The target was DMF67_07600, a UPF0237 protein from Acidobacteriota.

Target sequence: MEPVVGADGGARSRESPDTAAGHGEGRADRLIISVFGLDHPGIVAGVSQVLAEARCSIIDINQTVVSGKFAMVIVADISQARESAAALKDRFRGEGERLGVRVYAQREDLFNAMHRI

Starting 63-residue minibinder: SARRRRELRRFLRLLRRLVRMHKRALRRLYAAGIPASDEISVDLAGVIGDMEAFMGLIRKELA

Structure prediction before any mutation:
């Protein structure tokens, strides 16, 4: 069960944005995508392809390769995404299987402090 | 080499920070009443486990 992701509106098609411009990054939806495993060509391309197909923007990308081991963290803006965060998480899991590395995606706000519950 | 070992240790510190971030999030979910059996809790635990396994491989290379 993923109430936070489900509440973000899986499969629901929207014709207009929910919130007009007026906040800098206050309403932006973001994913943290973590990639790690044995390094080989095509990892970055495969992960980036998923983001491109879903019309997501990369806000920040950090990667490190040491001794044949690969790790990468991407912060992606999914506010204009064509798919829900839940659907994107599934696509990244599948892409990880295809690439032979671990690929995980979690909503950024999962990691933020909850100030008012 | 010494250079490689320093880079691997720095790499481990970055991974450890990521693990700590995920563990903190999981603890907050538990504190909010979300059980360990919840799909989001299982997902986070899985990510943490995989990250820790990867760190284990790196630690063996340093040994």
């Amino acid at each position: 069960m993923e109430p936070v992701v489900g509440a973000d509106g899986g499969a629901r098609s929207r014709e207009s944005p929910d919130t007009a411009a007026g906040h800098g990054e206050g309403r932006a939806d973001r994913l943290i995508i973590s990639v790690f495993g044995l390094d080989h060509p095509g990892i970055v391309a495969g992960v980036s392809q998923v983001l491109a197909e879903a019309r997501c923007s990369i806000i920040d990308i950090n990667q490190t390769v040491v001794s044949g081991k690969f790790a990468m963290v991407i912060v992606a803006d999914i506010s204009q995404a064509r798919e829900s965060a839940a659907a994107l998480k599934d696509r990244f899991r599948g892409e990880g299987e295809r690439l032979g590395v671990r690929v995980y995606a979690q909503r950024e706000d999962l990691f933020n402090a909850m100030h008012r519950i | 080499s010494a250079r490689r070992r320093r880079e691997l240790r720095r790499f481990l510190r970055l991974l450890r920070r990521l693990v700590r971030m995920h563990k903190r999030a999981l603890r907050r979910l538990y504190a909010a009443g979300i059980p360990a059996s919840d799909e989001i809790s299982v997902d986070l635990a899985g990510v943490i486990g995989d990250m820790e396994a990867f760190m284990g491989l790196i630690r063996k290379e340093l040994a």

The target's site combined nonpolar and aromatic strand residues (Phe36, Val66, Ala71, Val73, Tyr104) with a helical patch (Leu110, Phe111) and several basic side chains (Lys69, Lys89, Arg93, Arg102). The binder engaged it through two helices. All structures and binding outcomes here were predicted by computer, and none was measured. Each design mutated the best binder so far, termed the reference.

## Design 1

The predicted effect of p.Ile40Glu was positive, and this design became the reference. On the binder's second helix, glutamate preserved isoleucine's packing against target Leu110 and added a salt bridge to target Arg107. Binder Asp43 also gained a bridge to target Arg93, suggesting that acidic residues suited this basic region.

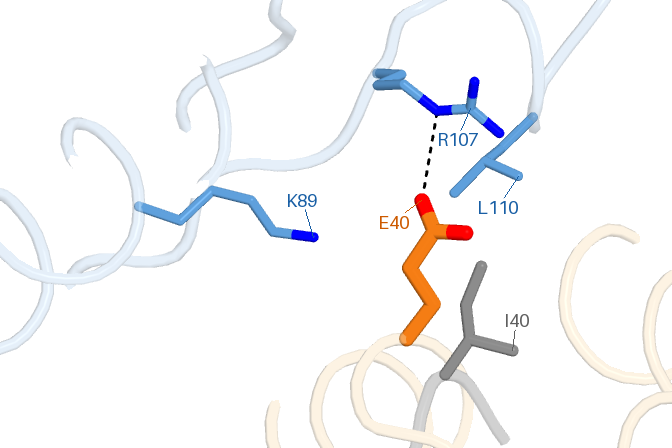
The p.Ile40Glu mutation, with the old side chain in gray, the new in orange, and target Lys89, Arg107 and Leu110 in blue. The close-ups each come from a single predicted structure, whose polar contacts are dashed; the text follows the consensus of the predictions, so the two can differ.

## Design 2

The mutation p.Ile58Glu was computed to be strongly unfavorable. Late in the second helix, glutamate still lay against target Lys69 and now formed a salt bridge with it. However, binder Gly46 lost its backbone hydrogen bond to target Tyr104, and binder Val47 left target Phe36, losses that may have outweighed the new charge pair.

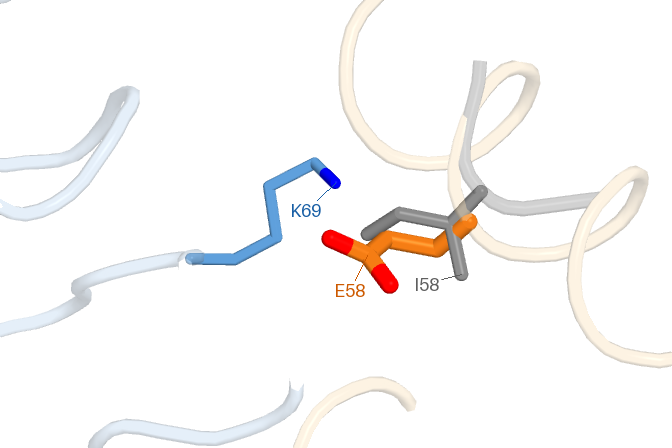
The p.Ile58Glu mutation beside target Lys69.

## Design 3

Combining p.Arg28Lys + p.Tyr30Asn made no appreciable predicted difference, so the reference stood. Both first-helix positions were peripheral: arginine had grazed target Phe111 and Asn112, lysine merely brushed target Asp109, Leu110 and Ala113, and neither residue at position 30 held a stable contact.

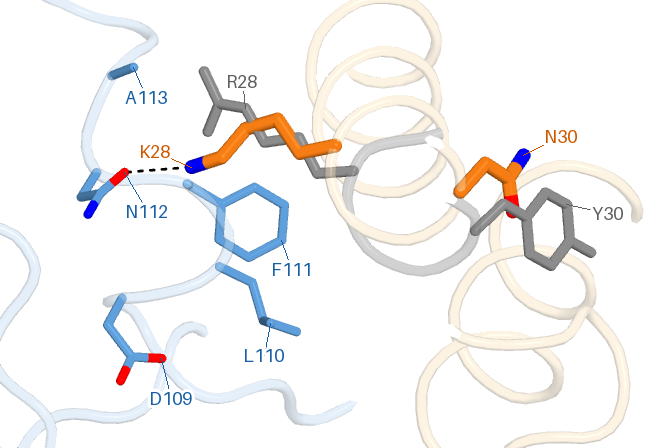
The p.Arg28Lys + p.Tyr30Asn pair with target Asp109 through Ala113.

## Design 4

The computed effect of p.Leu44Phe was neutral, and it was not retained. In the second helix, leucine had rested on target Phe111, whereas the larger ring also reached target Gln106 and Leu110. Loss of the bridge from binder Glu40 to target Arg107 possibly offset this packing.

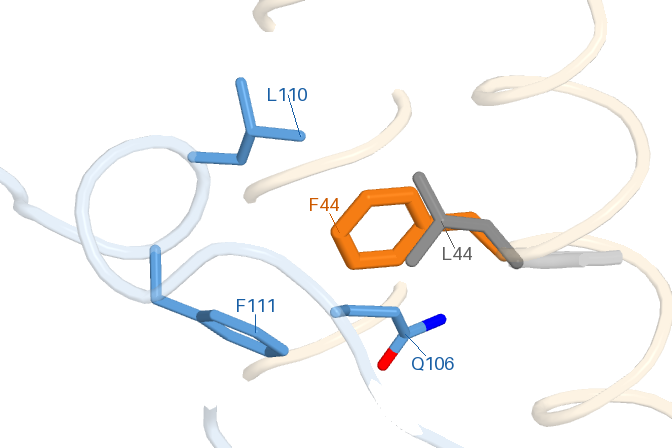
The p.Leu44Phe mutation among target Gln106, Leu110 and Phe111.

## Design 5

With p.Arg28His + p.Leu44Gln, predicted binding was essentially unchanged, and the reference remained. Histidine replaced arginine's glancing contacts with packing on target Ile117, while position 44 moved from target Phe111 to Leu110. The bridge to target Arg107 again disappeared without a net penalty, so it appeared dispensable.

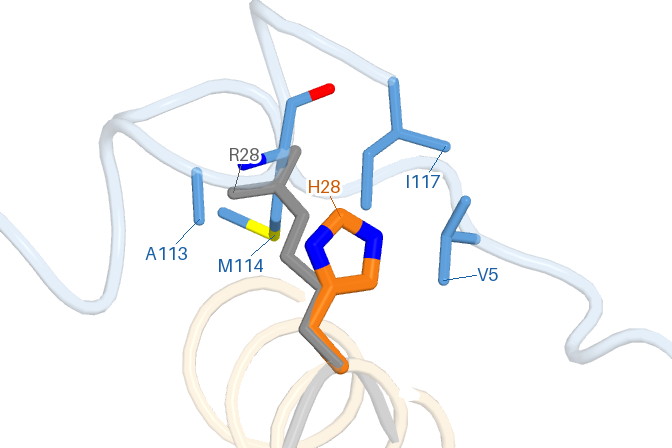
The p.Arg28His mutation near target Ala113, Met114 and Ile117, with the old binder overlaid on the new pose.

## Design 6

The pair p.Val47Ile + p.Phe54Tyr had a large negative predicted effect. In the second helix, residue 47 kept target Tyr104 but exchanged Phe36 for Gln106. Residue 54 stayed on target Phe36 and Gly37 and hydrogen-bonded to the latter's backbone, but lost target Lys69. This design alone could not separate the two mutations.

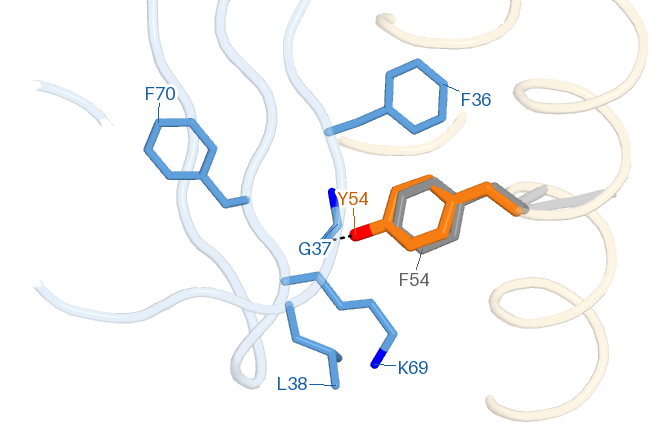
The p.Phe54Tyr mutation near target Phe36, Gly37 and Lys69, with the old binder overlaid on the new pose.

## Design 7

On its own, p.Phe54Tyr was computed to be highly unfavorable. Tyrosine formed hydrogen bonds to the backbone of target Gly37 and Phe70 but gave up phenylalanine's contact with target Lys69, and binder Phe11, Gly46 and Val47 also lost contacts. Accommodating the hydroxyl probably disturbed the surrounding fit, which could also account for the preceding result.

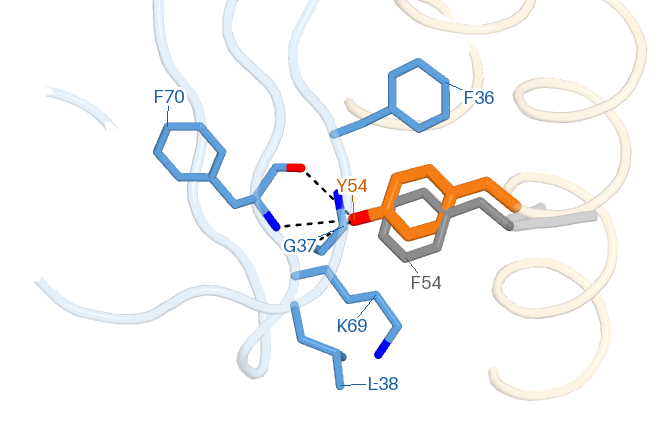
The p.Phe54Tyr mutation with target Phe36, Gly37, Lys69 and Phe70.

## Design 8

For p.Phe11Leu + p.Asp43His, the predicted effect was negative. The first-helix phenylalanine had spanned target Thr64, Val66, Lys69, Phe70 and Ala71, of which leucine reached only Val66. Histidine traded aspartate's salt bridges with target Lys89 and Arg93 for packing on Tyr104 and a hydrogen bond to Gln106. Lost bulk, lost charge or both could have been responsible.

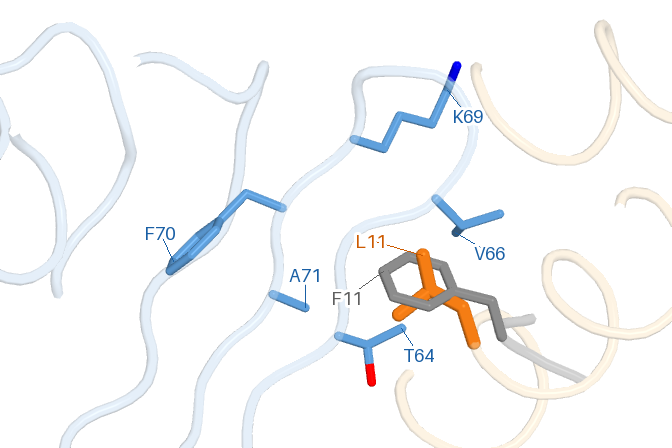
The p.Phe11Leu mutation with target Thr64, Val66, Lys69, Phe70 and Ala71.

## Design 9

The mutation p.Asp43Glu was computed to be unfavorable. The longer side chain kept the salt bridge to target Lys89 but not that to Arg93, and binder Phe11, Gly46 and Val47 lost contacts. Placement of the carboxylate thus seemed to matter, even with the charge conserved.

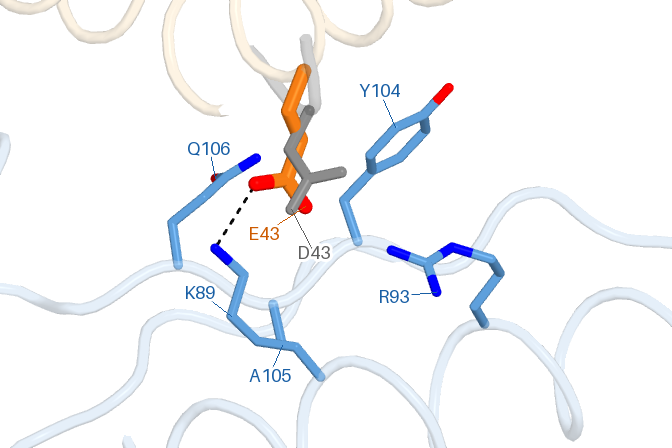
The p.Asp43Glu mutation near target Lys89, Arg93 and Tyr104.

## Design 10

Together, p.Met21Val + p.Glu40Trp had a strongly negative predicted effect. In the first helix, valine settled against target Phe111, which methionine had only skimmed. Tryptophan lay against target Ala85, Ala86, Lys89 and Arg107, forfeiting glutamate's salt bridge and its contact with target Leu110. A bulky neutral ring may have suited this basic patch poorly, although neither mutation was isolated.

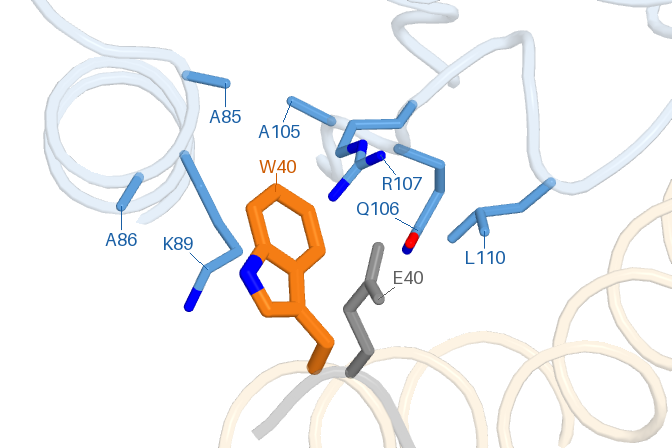
The p.Glu40Trp mutation with target Ala85, Ala86, Lys89, Arg107 and Leu110.

## Design 11

The combination p.Leu8Phe + p.Arg28Gln was computed to be markedly unfavorable. Local contacts offered little explanation, since first-helix residue 8 still met target Val66 and Ser67, and residue 28 remained marginal. Contacts lost by binder Glu40, Val47 and Ile58 hinted at a disturbance reaching the second helix.

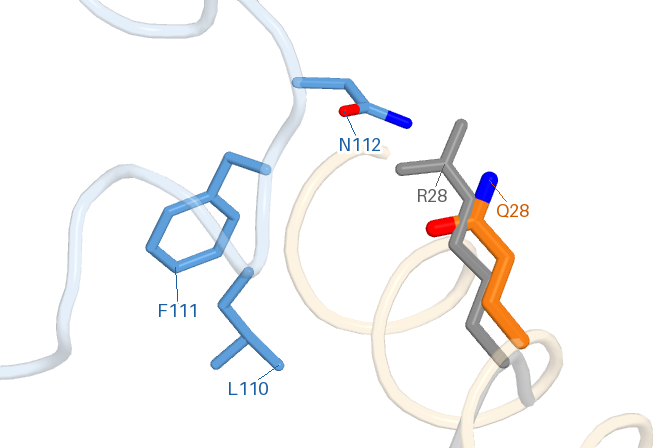
The p.Arg28Gln mutation beside target Leu110, Phe111 and Asn112.

## Design 12

For p.Phe54Leu + p.Ile58Lys, the predicted effect was positive, and both joined p.Ile40Glu in the reference. Residue 54 moved from target Phe36, Gly37 and Lys69 to the nonpolar Val66 and Ala71, while residue 58 left target Lys69 and only grazed Val66. The binder shifted, bringing its Phe11 onto target Asn62 and Gln63 and its Leu14 onto Asn62. This repositioning plausibly underlay the gain, which could be assigned to neither mutation alone.

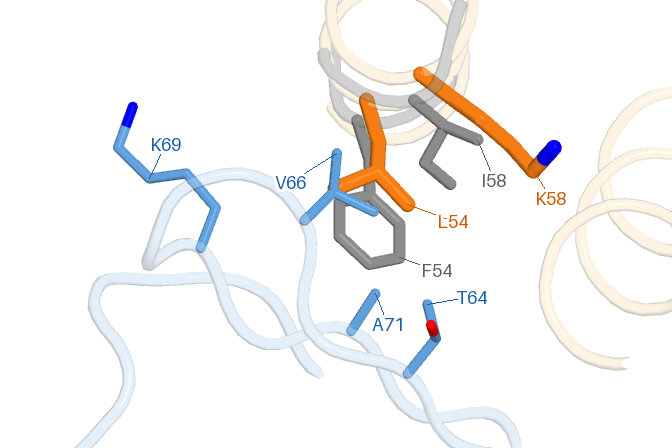
The p.Phe54Leu + p.Ile58Lys pair near target Val66, Lys69 and Ala71, with the old binder overlaid on the new pose.

## Design 13

Introducing p.Leu44Trp + p.Val47Phe was computed to be very unfavorable. Both positions kept their partners, with tryptophan adding target Met114 and phenylalanine adding target Ser34. Yet the pose changed, separating binder Ala25 from target Phe111 and binder Leu29 from target Ile117. The rings together may have been too bulky for the previous fit.

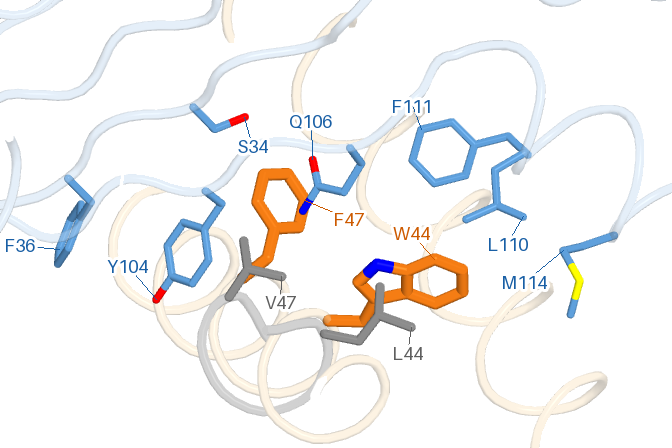
The p.Leu44Trp + p.Val47Phe pair with target Ser34, Tyr104, Gln106, Leu110 and Met114.

## Design 14

The predicted effect of p.Leu8Tyr + p.Arg28Ile was sharply negative. Leucine had lightly touched target Thr64 and Val66, whereas tyrosine found no lasting partner. Isoleucine packed against target Met114 and Ile117 but lacked the hydrogen bond that arginine, in this reference, made to the backbone of target Asn112. That loss may have contributed.

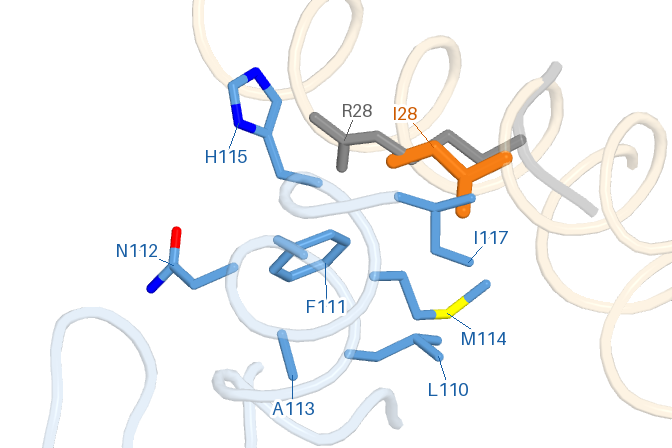
The p.Arg28Ile mutation near target Asn112, Met114 and Ile117.

## Design 15

The pair p.Gly46Glu + p.Lys58Ile was computed to be favorable and gave the new reference. Midway along the second helix, glycine's backbone hydrogen bond to target Tyr104 gave way to glutamate packing on that residue. The restored isoleucine, like lysine, scarcely reached target Val66. The new packing or glutamate's greater helix propensity might have helped, but the mutations were not tested separately.

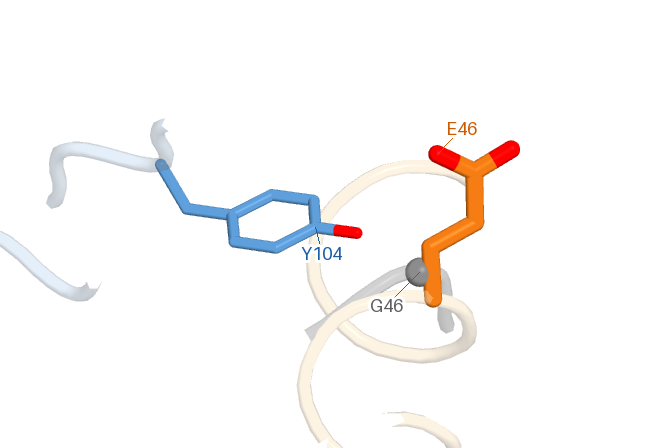
The p.Gly46Glu mutation beside target Tyr104.

## Design 16

With p.His22Leu + p.Glu40Tyr, the predicted effect was negative. First-helix residue 22 lost its packing on target Phe111, as did binder Met21 and Ala25, and tyrosine removed the salt bridge that glutamate now made with target Lys89. Both new side chains made only faint contacts, which apparently failed to compensate.

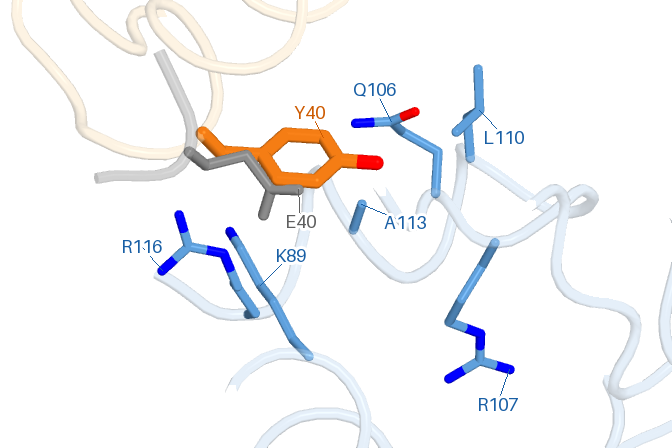
The p.Glu40Tyr mutation with target Lys89, Leu110 and Ala113.

## Final design and target preferences

Design 15 was the best overall, carrying p.Ile40Glu + p.Gly46Glu + p.Phe54Leu. Its binding was computed to be far more favorable than that of the starting design, and its interface was predicted with confidence.

Final sequence: SARRRRELRRFLRLLRRLVRMHKRALRRLYAAGIPASDEESVDLAEVIGDMEALMGLIRKELA

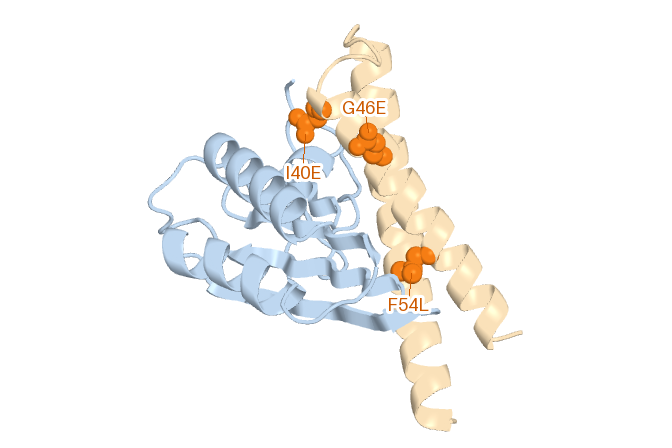
The final complex, with the target in pale blue, the binder in pale orange and side chains differing from the start as orange spheres.

The predictions favored a largely nonpolar interface bordered by acidic residues. On the binder's first helix, aromatic Phe11 and aliphatic Leu14 and Leu18 covered the target's strands, while Met21, His22 and Ala25 met target Phe111. Binder Arg28 hydrogen-bonded to the target backbone.

On the second helix, the favored binder placed Glu40, the short Asp43 and Asp50 against target Lys89, Arg93 and Arg102, respectively, and Glu46 against target Tyr104. Moderately sized nonpolar residues at binder positions 44, 47, 51 and 54 completed the packing.

The predictions disfavored tyrosine at binder position 54 and glutamate at 43 or 58. With less certainty, because the mutations came in pairs, they also argued against aromatics at 8 or 40, a smaller residue at 11, and enlarging 44 and 47 together. A new hydrogen bond or salt bridge did not by itself ensure better predicted binding.